Side-chain changes in a minibinder against the cellobiose-specific EIIA component of the PTS system

Target sequence: MAEEQTKEVEASLETIMGLIVNGGNAKSSAFEAIKAAKEGDFETADAKLKEADNFLTEAHNSQTSMLTAEAQGEHTHVSLLLVHSQDHIMNAITFRDLAGEVVDVYRRLAADEAK

Starting binder sequence: MTEEDRRLLRYLETPEGRRQVAFAGEILGHHAEEGASDRELRAVAAALIRYMMRQMRAAEARQ

Structure prediction before any mutation:
């Protein structure tokens, strides 16, 4: 009884930590894309944006799995930490979108200078 | 003064819009610290503003 509850709590914490790490990695990769684009290295910039997208896809799959389990009657332990980890993912998504816009503007600036 | 300006201000006070403003400020702040030129700063700021305008319109179309 107590051992099974401990394992369930530990599994939830592992999922939450994964969401936090994937969100942080996504934001870090998106920021590296901006820096590469500012230097004119658009190959690296695009690779870093794709890397950010891969981290966000992994986070999304974890969230979807929890929502599917809840709908099927499996009750995930919800905590303030889980709620905050989801906010972390939403923040990373927003930052990645903004980073994409910044990379695009640097690409246009570089094209204008080539004239 | 414009109706679009009022709509944008309302959107930017939503949770989604507040996140966008916060991260736009972070991006611009890092550019200023890294020594970006005035031209680069204006171009980046314009891109971030256009992005937020597009997000406002997309949100309005869904609701």
């Amino acid at each position: 009884m107590a051992e099974e509850q401990t394992k369930e709590v530990e599994a939830s914490l592992e999922t939450i930590m994964g969401l936090i790490v994937n969100g942080g990695n996504a934001k870090s990769s998106a920021f590296e894309a901006i820096k590469a684009a500012k230097e004119g290295d658009f190959e690296t910039a695009d690779a870093k944006l794709k890397e950010a997208d891969n981290f966000l896809t992994e986070a999304h799959n974890s969230q979807t799995s929890m929502l599917t389990a809840e709908a099927q009657g499996e009750h995930t332990h919800v905590s303030l930490l889980l709620v905050h980890s989801q906010d972390h993912i939403m923040n990373a998504i927003t930052f990645r979108d903004l980073a994409g816009e910044v990379v695009d503007v640097y690409r246009r600036l570089a094209a204008d200078e080539a004239k | 003064m414009t109706e679009e300006d009022r709509r944008l201000l309302r959107y930017l006070e939503t949770p989604e819009g507040r996140r966008q403003v916060a991260f736009a400020g972070e991006i611009l702040g890092h550019h200023a610290e890294e020594g970006a030129s005035d031209r680069e700063l204006r171009a980046v700021a314009a891109a971030l503003i256009r992005y937020m305008m597009r997000q406002m319109r997309a949100a309005e179309a869904r609701q």

The site was a helical face of EIIA, with a hydrophobic strip (target F31, I34, F95, L98, V102, V105 and Y106) bordered by charged residues such as target K27, K38, E101 and R108. The 63-residue binder lay against it through helices 2 and 3. All structures and the direction of every binding change were computed predictions, and none was checked by experiment. Each mutant was made from, and compared with, the running best, initially the starting design. Residues belong to the binder unless labelled as target.

1. F23L was predicted to bind more tightly and became the running best. In helix 2, F23 had packed against target K27, N91, T94 and F95. Leucine kept all but the lysine, and R19 gained a salt bridge to target D87. The smaller side chain may have let the helix settle more favorably.

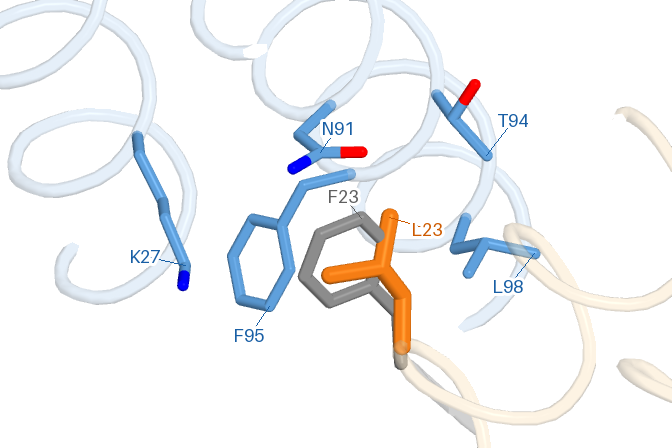
F23L is shown with the old side chain in gray, the new one in orange, and target K27, N91, T94, F95 and L98 in blue. Throughout, dashed lines are the polar contacts of just the one model drawn; a bond that most other predictions lack is treated as absent in the text.

2. L48S was predicted to bind far more weakly. L48, in helix 3, had rested on target L98, and the mutant could not be placed reliably on the target. A small polar serine probably left a gap in the hydrophobic center of the interface.

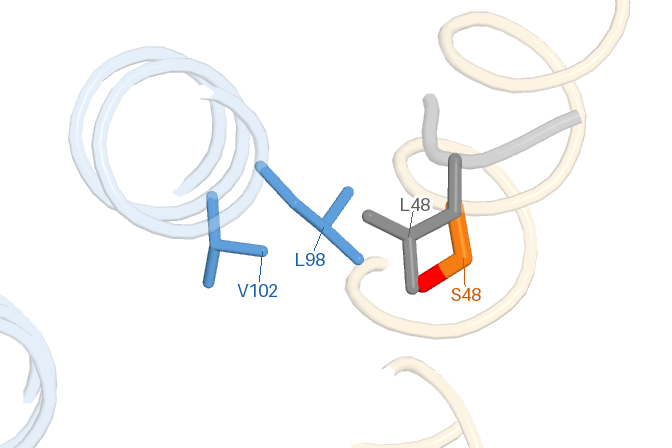
L48S is shown beside target L98 and V102.

3. Much weaker binding was predicted for E34R. E34, in helix 2, had only grazed target K35 and K38, and no dependable complex emerged with arginine. Replacing a negative charge with a positive one near two lysines plausibly caused repulsion.

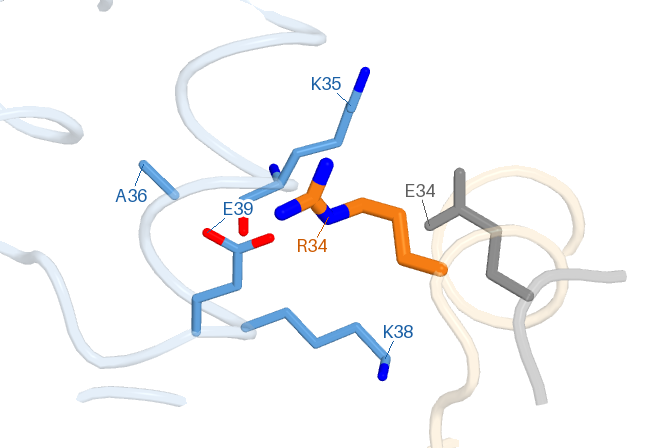
E34R is overlaid on the earlier pose near target K35 and K38.

4. A36Y was also predicted to bind far more weakly. The loop residue A36 had made marginal contact with target K38, and the mutant's binding mode was uncertain. The loop may lack room for a large ring, although so slight a contact does not establish the cause.

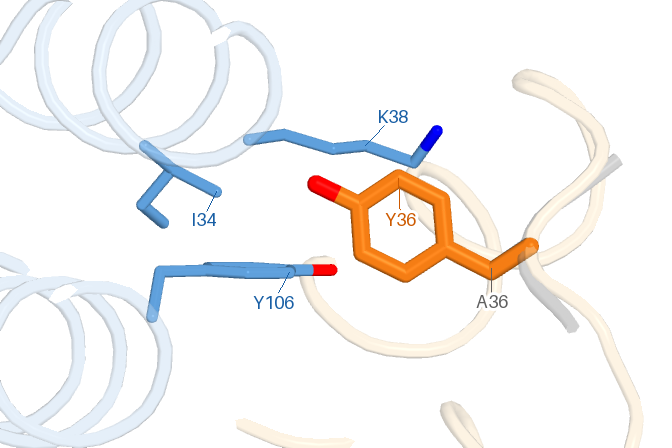
A36Y is overlaid on the earlier pose near target I34, K38 and Y106.

5. For R19N+A36Q+R39V, predicted binding was much weaker. R19, in helix 2, had made polar bonds to target D87 and N91 and packed on target M90, N91 and T94. A36 and helix 3 residue R39 had been peripheral. Losing the arginine network at position 19 may have mattered, but no reliable complex was obtained and the changes were not separated.

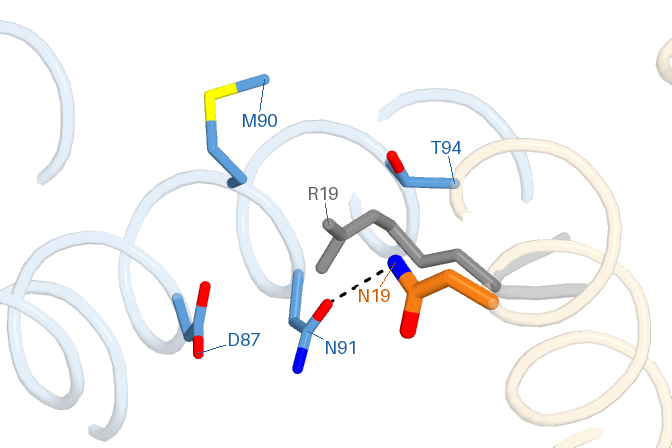
R19N is shown with target D87, M90, N91 and T94.

6. R19L+L23F+Y51F was predicted to bind far more weakly. It removed the polar group of R19, reversed the favorable F23L, and deleted the hydroxyl with which Y51, in helix 3, had hydrogen-bonded to target D97. Any of these could have contributed, and the new contacts could not be assigned.

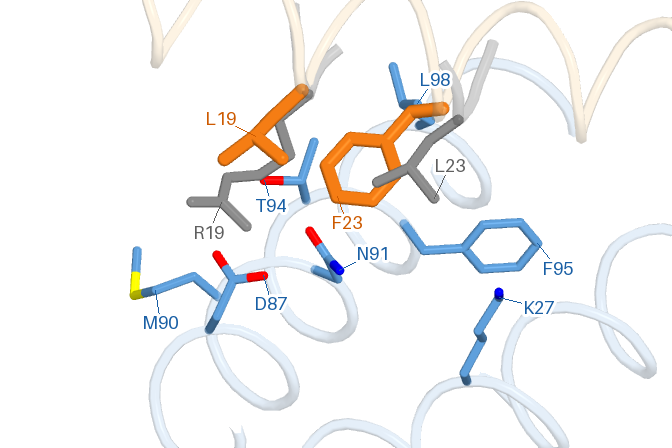
L23F and R19L are overlaid on the earlier pose near target D87, N91, T94 and F95.

7. A large loss of binding was predicted for R19Y+I27W+Y51R. I27, in helix 2, had nestled among target I34, F95 and L98, where tryptophan may be too bulky. The mutant also gave up the charge of R19 and the ring of Y51, which had lain on target D97, L98 and E101. Its placement was unresolved.

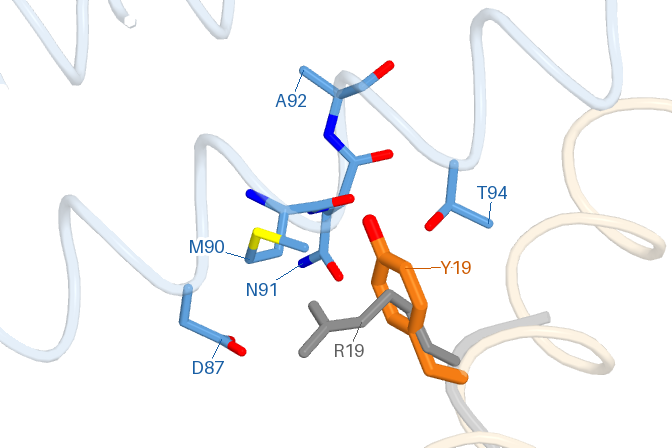
R19Y is overlaid on the earlier pose near target D87, M90, N91 and T94.

8. A36L+E40Q+R54E was predicted to bind much more weakly. In helix 3, E40 had packed on target Y106 and R54 had paired with target E101. No trustworthy complex resulted. Charge reversal at position 54 and added bulk in the loop were both plausible causes.

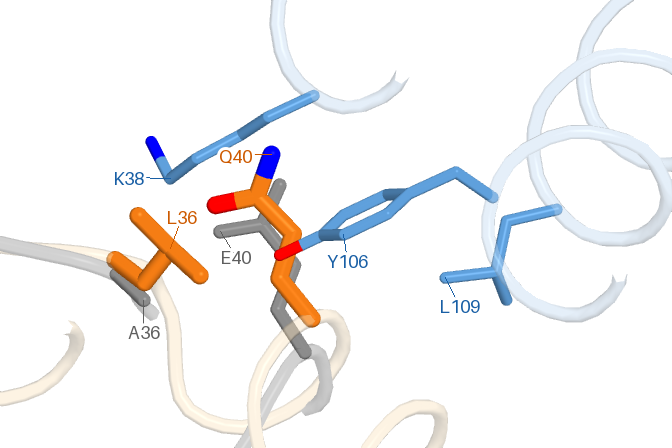
E40Q and A36L are overlaid on the earlier pose near target K38, Y106 and L109.

9. L23S+H30F+R50D was predicted to bind more tightly, and all three changes were carried forward. In helix 2, H30 had touched only target F31, whereas phenylalanine also reached target I34 and K35. In helix 3, R50D removed a positive charge near target R108 without making a lasting contact. S23 retained only target F95, and R19 lost its salt bridge to target D87 and hydrogen bond to target N91. Elsewhere, Q20 met target T94, I27 reached target V102, and E40 paired with target K38. Broader packing and reduced repulsion may have outweighed the losses, but no single change could be credited.

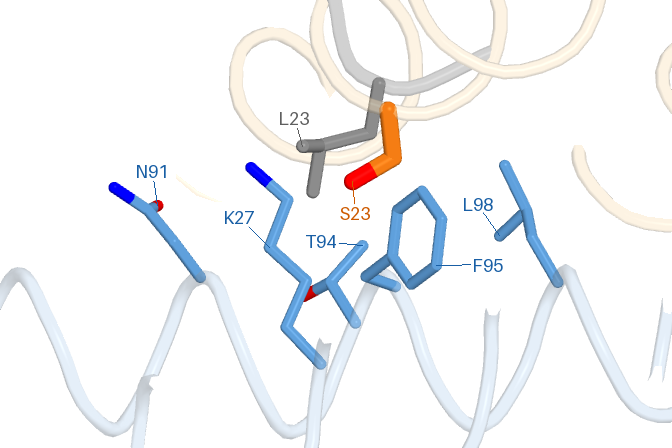
L23S is shown with target K27, N91, T94, F95 and L98.

10. Binding was predicted to be far weaker with I27Y+F30K+L48F. I27 and L48 had both contacted target L98, and F30 had covered target F31, I34 and K35. The mutant had no well-defined pose. Two aromatic rings may have crowded the center, while lysine would bring a like charge toward target K35.

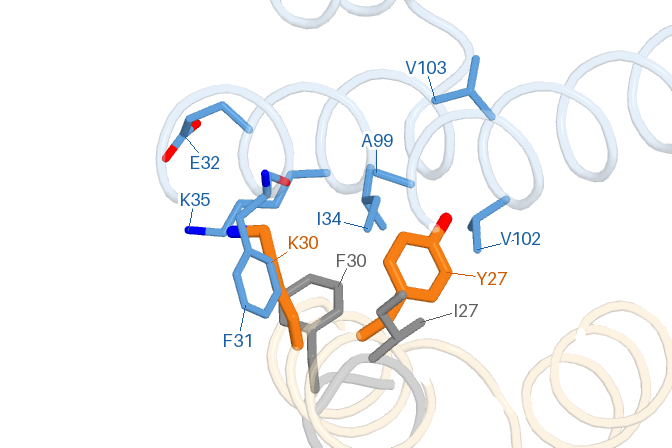
I27Y and F30K are overlaid on the earlier pose near target F31, I34, K35 and V102.

11. A43E was predicted to bind much more weakly. A43, in helix 3, had lightly brushed target V105 and L109, and the mutant could not be positioned with confidence. A longer, charged side chain was probably ill suited to that nonpolar surface.

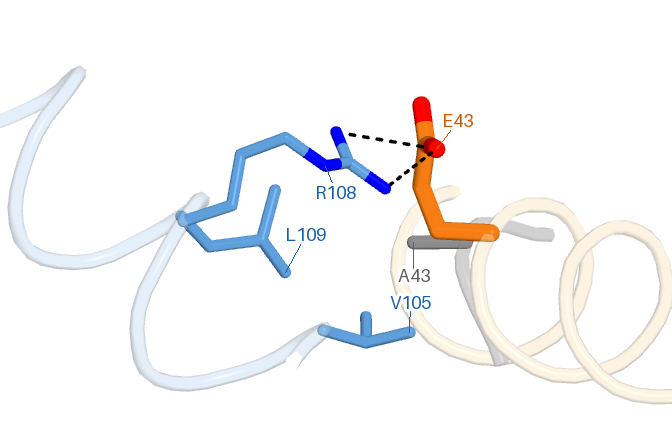
A43E is shown beside target V105, R108 and L109.

12. R19S+S23L+E26Q was predicted to bind more weakly. L23 extended the packing from target F95 to target N91, T94 and L98. However, S19 scarcely reached target N91, where arginine had also covered target M90 and T94, and Q26 in helix 2 lost the salt bridge to target K27. The added packing apparently did not compensate.

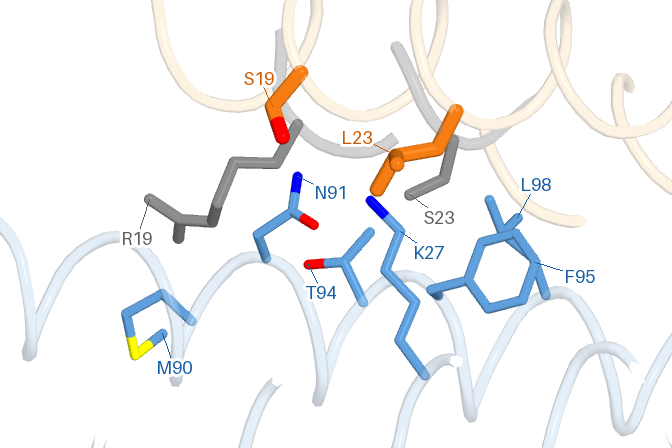
S23L and R19S are shown with target M90, N91, T94, F95 and L98.

13. The prediction for R19K+R39E+E40R was far weaker binding. R39 had by now paired with target E113, and E40 with target K38, so both reversals would set like charges together. This was a likely cause, although the complex was uncertain and an effect of shortening R19 could not be excluded.

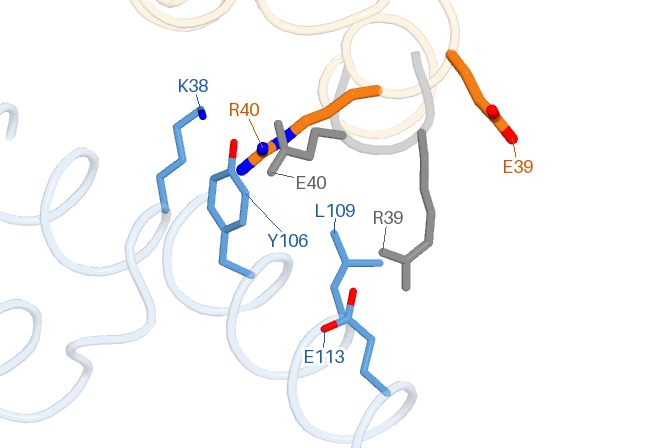
E40R and R39E are overlaid on the earlier pose near target K38, Y106, L109 and E113.

14. H31L was predicted to bind far more tightly and became the running best. In helix 2, histidine had packed on and hydrogen-bonded to target Y106. Leucine gave up the bond, kept the packing and added target I34. E34 gained a salt bridge to target K35, plus packing and a backbone hydrogen bond with target K38, while V44 lost contact with target Y106. A nonpolar side chain seemingly suited this patch better.

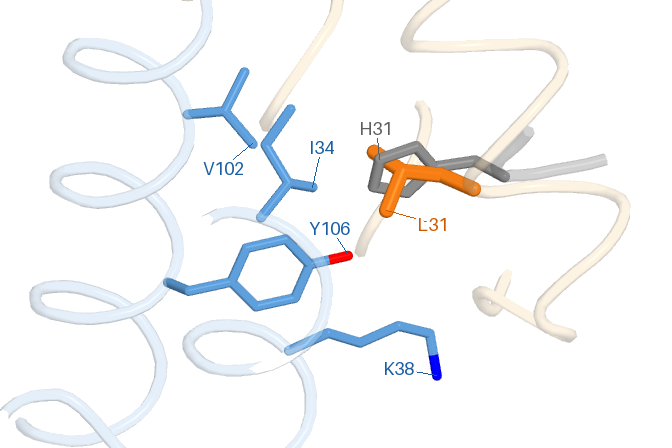
H31L is shown among target I34, K38, V102 and Y106.

15. A47G left predicted binding about the same and was not retained. Both residues, in helix 3, only skimmed target V105, suggesting that the methyl group contributed little. V44 regained target Y106, while Y51 lost its packing on target D97.

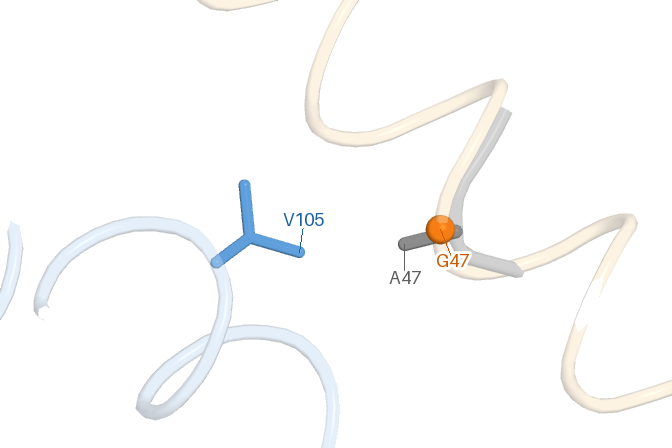
A47G is shown opposite target V105.

16. E26L was predicted to bind about as tightly as the running best, which was kept. The salt bridge to target K27 gave way to glancing contacts with target K27, F31 and F95. That charge pair therefore appeared dispensable, at least with leucine in its place.

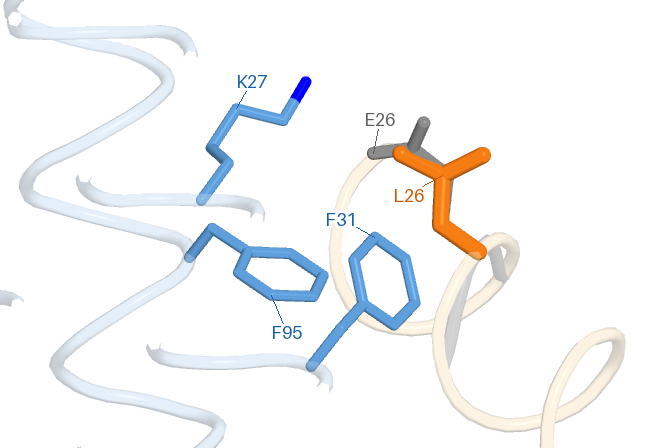
E26L is shown with target K27, F31 and F95.

17. I27Y+V44L+R54H was predicted to bind far more weakly. Y27 added target F31 and A99 and a hydrogen bond to the backbone of target F95, but lost target V102. L44, in helix 3, kept target V102 and V105 and added target Y106. H54 lost the salt bridge to target E101, and E34 lost its polar bonds to target K35 and K38. The extra bulk may have shifted the binder at the expense of these flanking interactions.

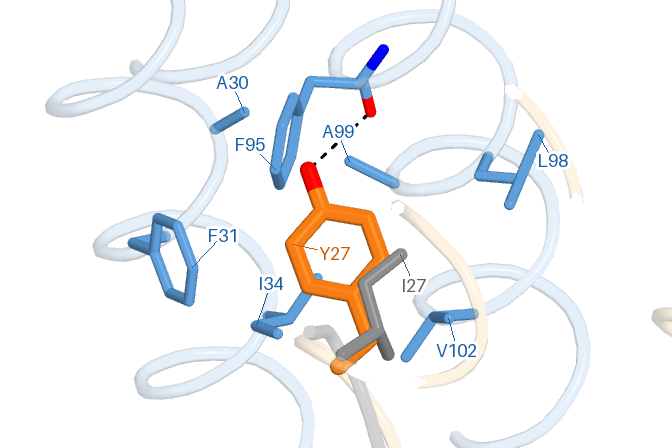
I27Y is shown among target F31, I34, F95, L98, A99 and V102.

18. Much weaker binding was predicted for E26W+E34V+E40L. W26 lay on target F31 and F95, V34 on target K38, and L40 on target Y106. Salt bridges to target K27, K35 and K38 all disappeared, as did hydrogen bonds to target K38 and Y106, and both F30 and L31 lost target I34. Nonpolar packing apparently could not replace the acidic border as a whole.

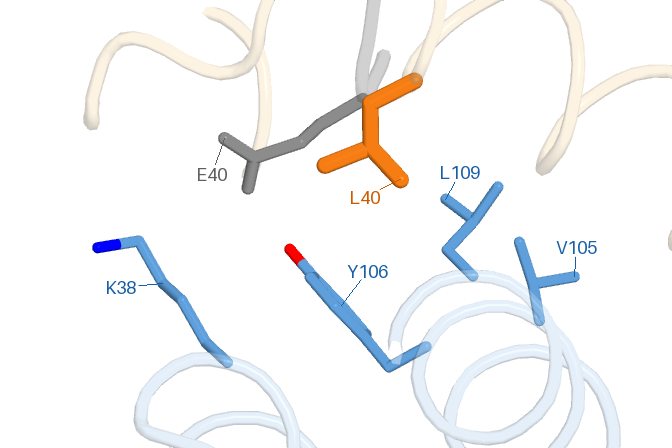
E40L is shown with target K38, V105, Y106 and L109.

The best design overall was mutant 14, which carried F23S+H30F+H31L+R50D relative to the start and was predicted to bind far more tightly than it.

Final binder sequence: MTEEDRRLLRYLETPEGRRQVASAGEILGFLAEEGASDRELRAVAAALIDYMMRQMRAAEARQ

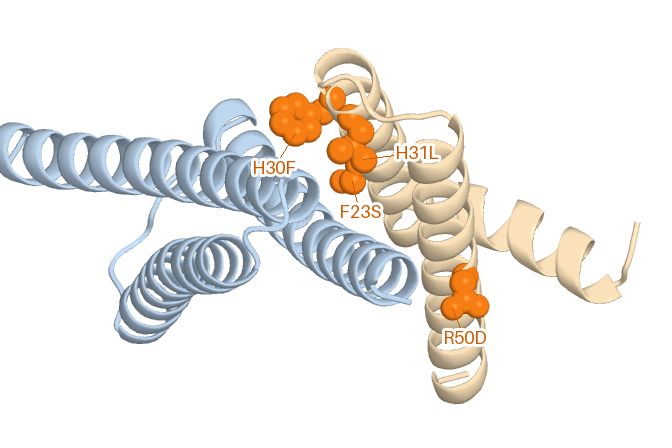
The final complex is shown with the target in pale blue, the binder in pale orange, and side chains that differ from the start as orange spheres.

The predictions favored a hydrophobic center of moderately sized side chains: I27 and L48 over target L98 and V102, V44 beside them, and L31 against target I34 and Y106. Single changes supported the leucines at 31 and 48 most directly. Aromatic F30 and Y51 flanked this center, and R19 lay along target M90, N91 and T94, although these were tested only in combinations. Leucine was preferred to phenylalanine at 23, and serine was accommodated there alongside other changes.

Around the center, the predictions favored complementary charges: E34 and E40 facing target K35 and K38, R39 and R54 facing target E113 and E101, and possibly no positive charge at 50 near target R108. Position 26 tolerated leucine and position 47 glycine. They disfavored serine at 48, arginine at 34, glutamate at 43 and bulk at 36, as well as combinations that put a large aromatic ring at 27 or reversed or removed several border charges.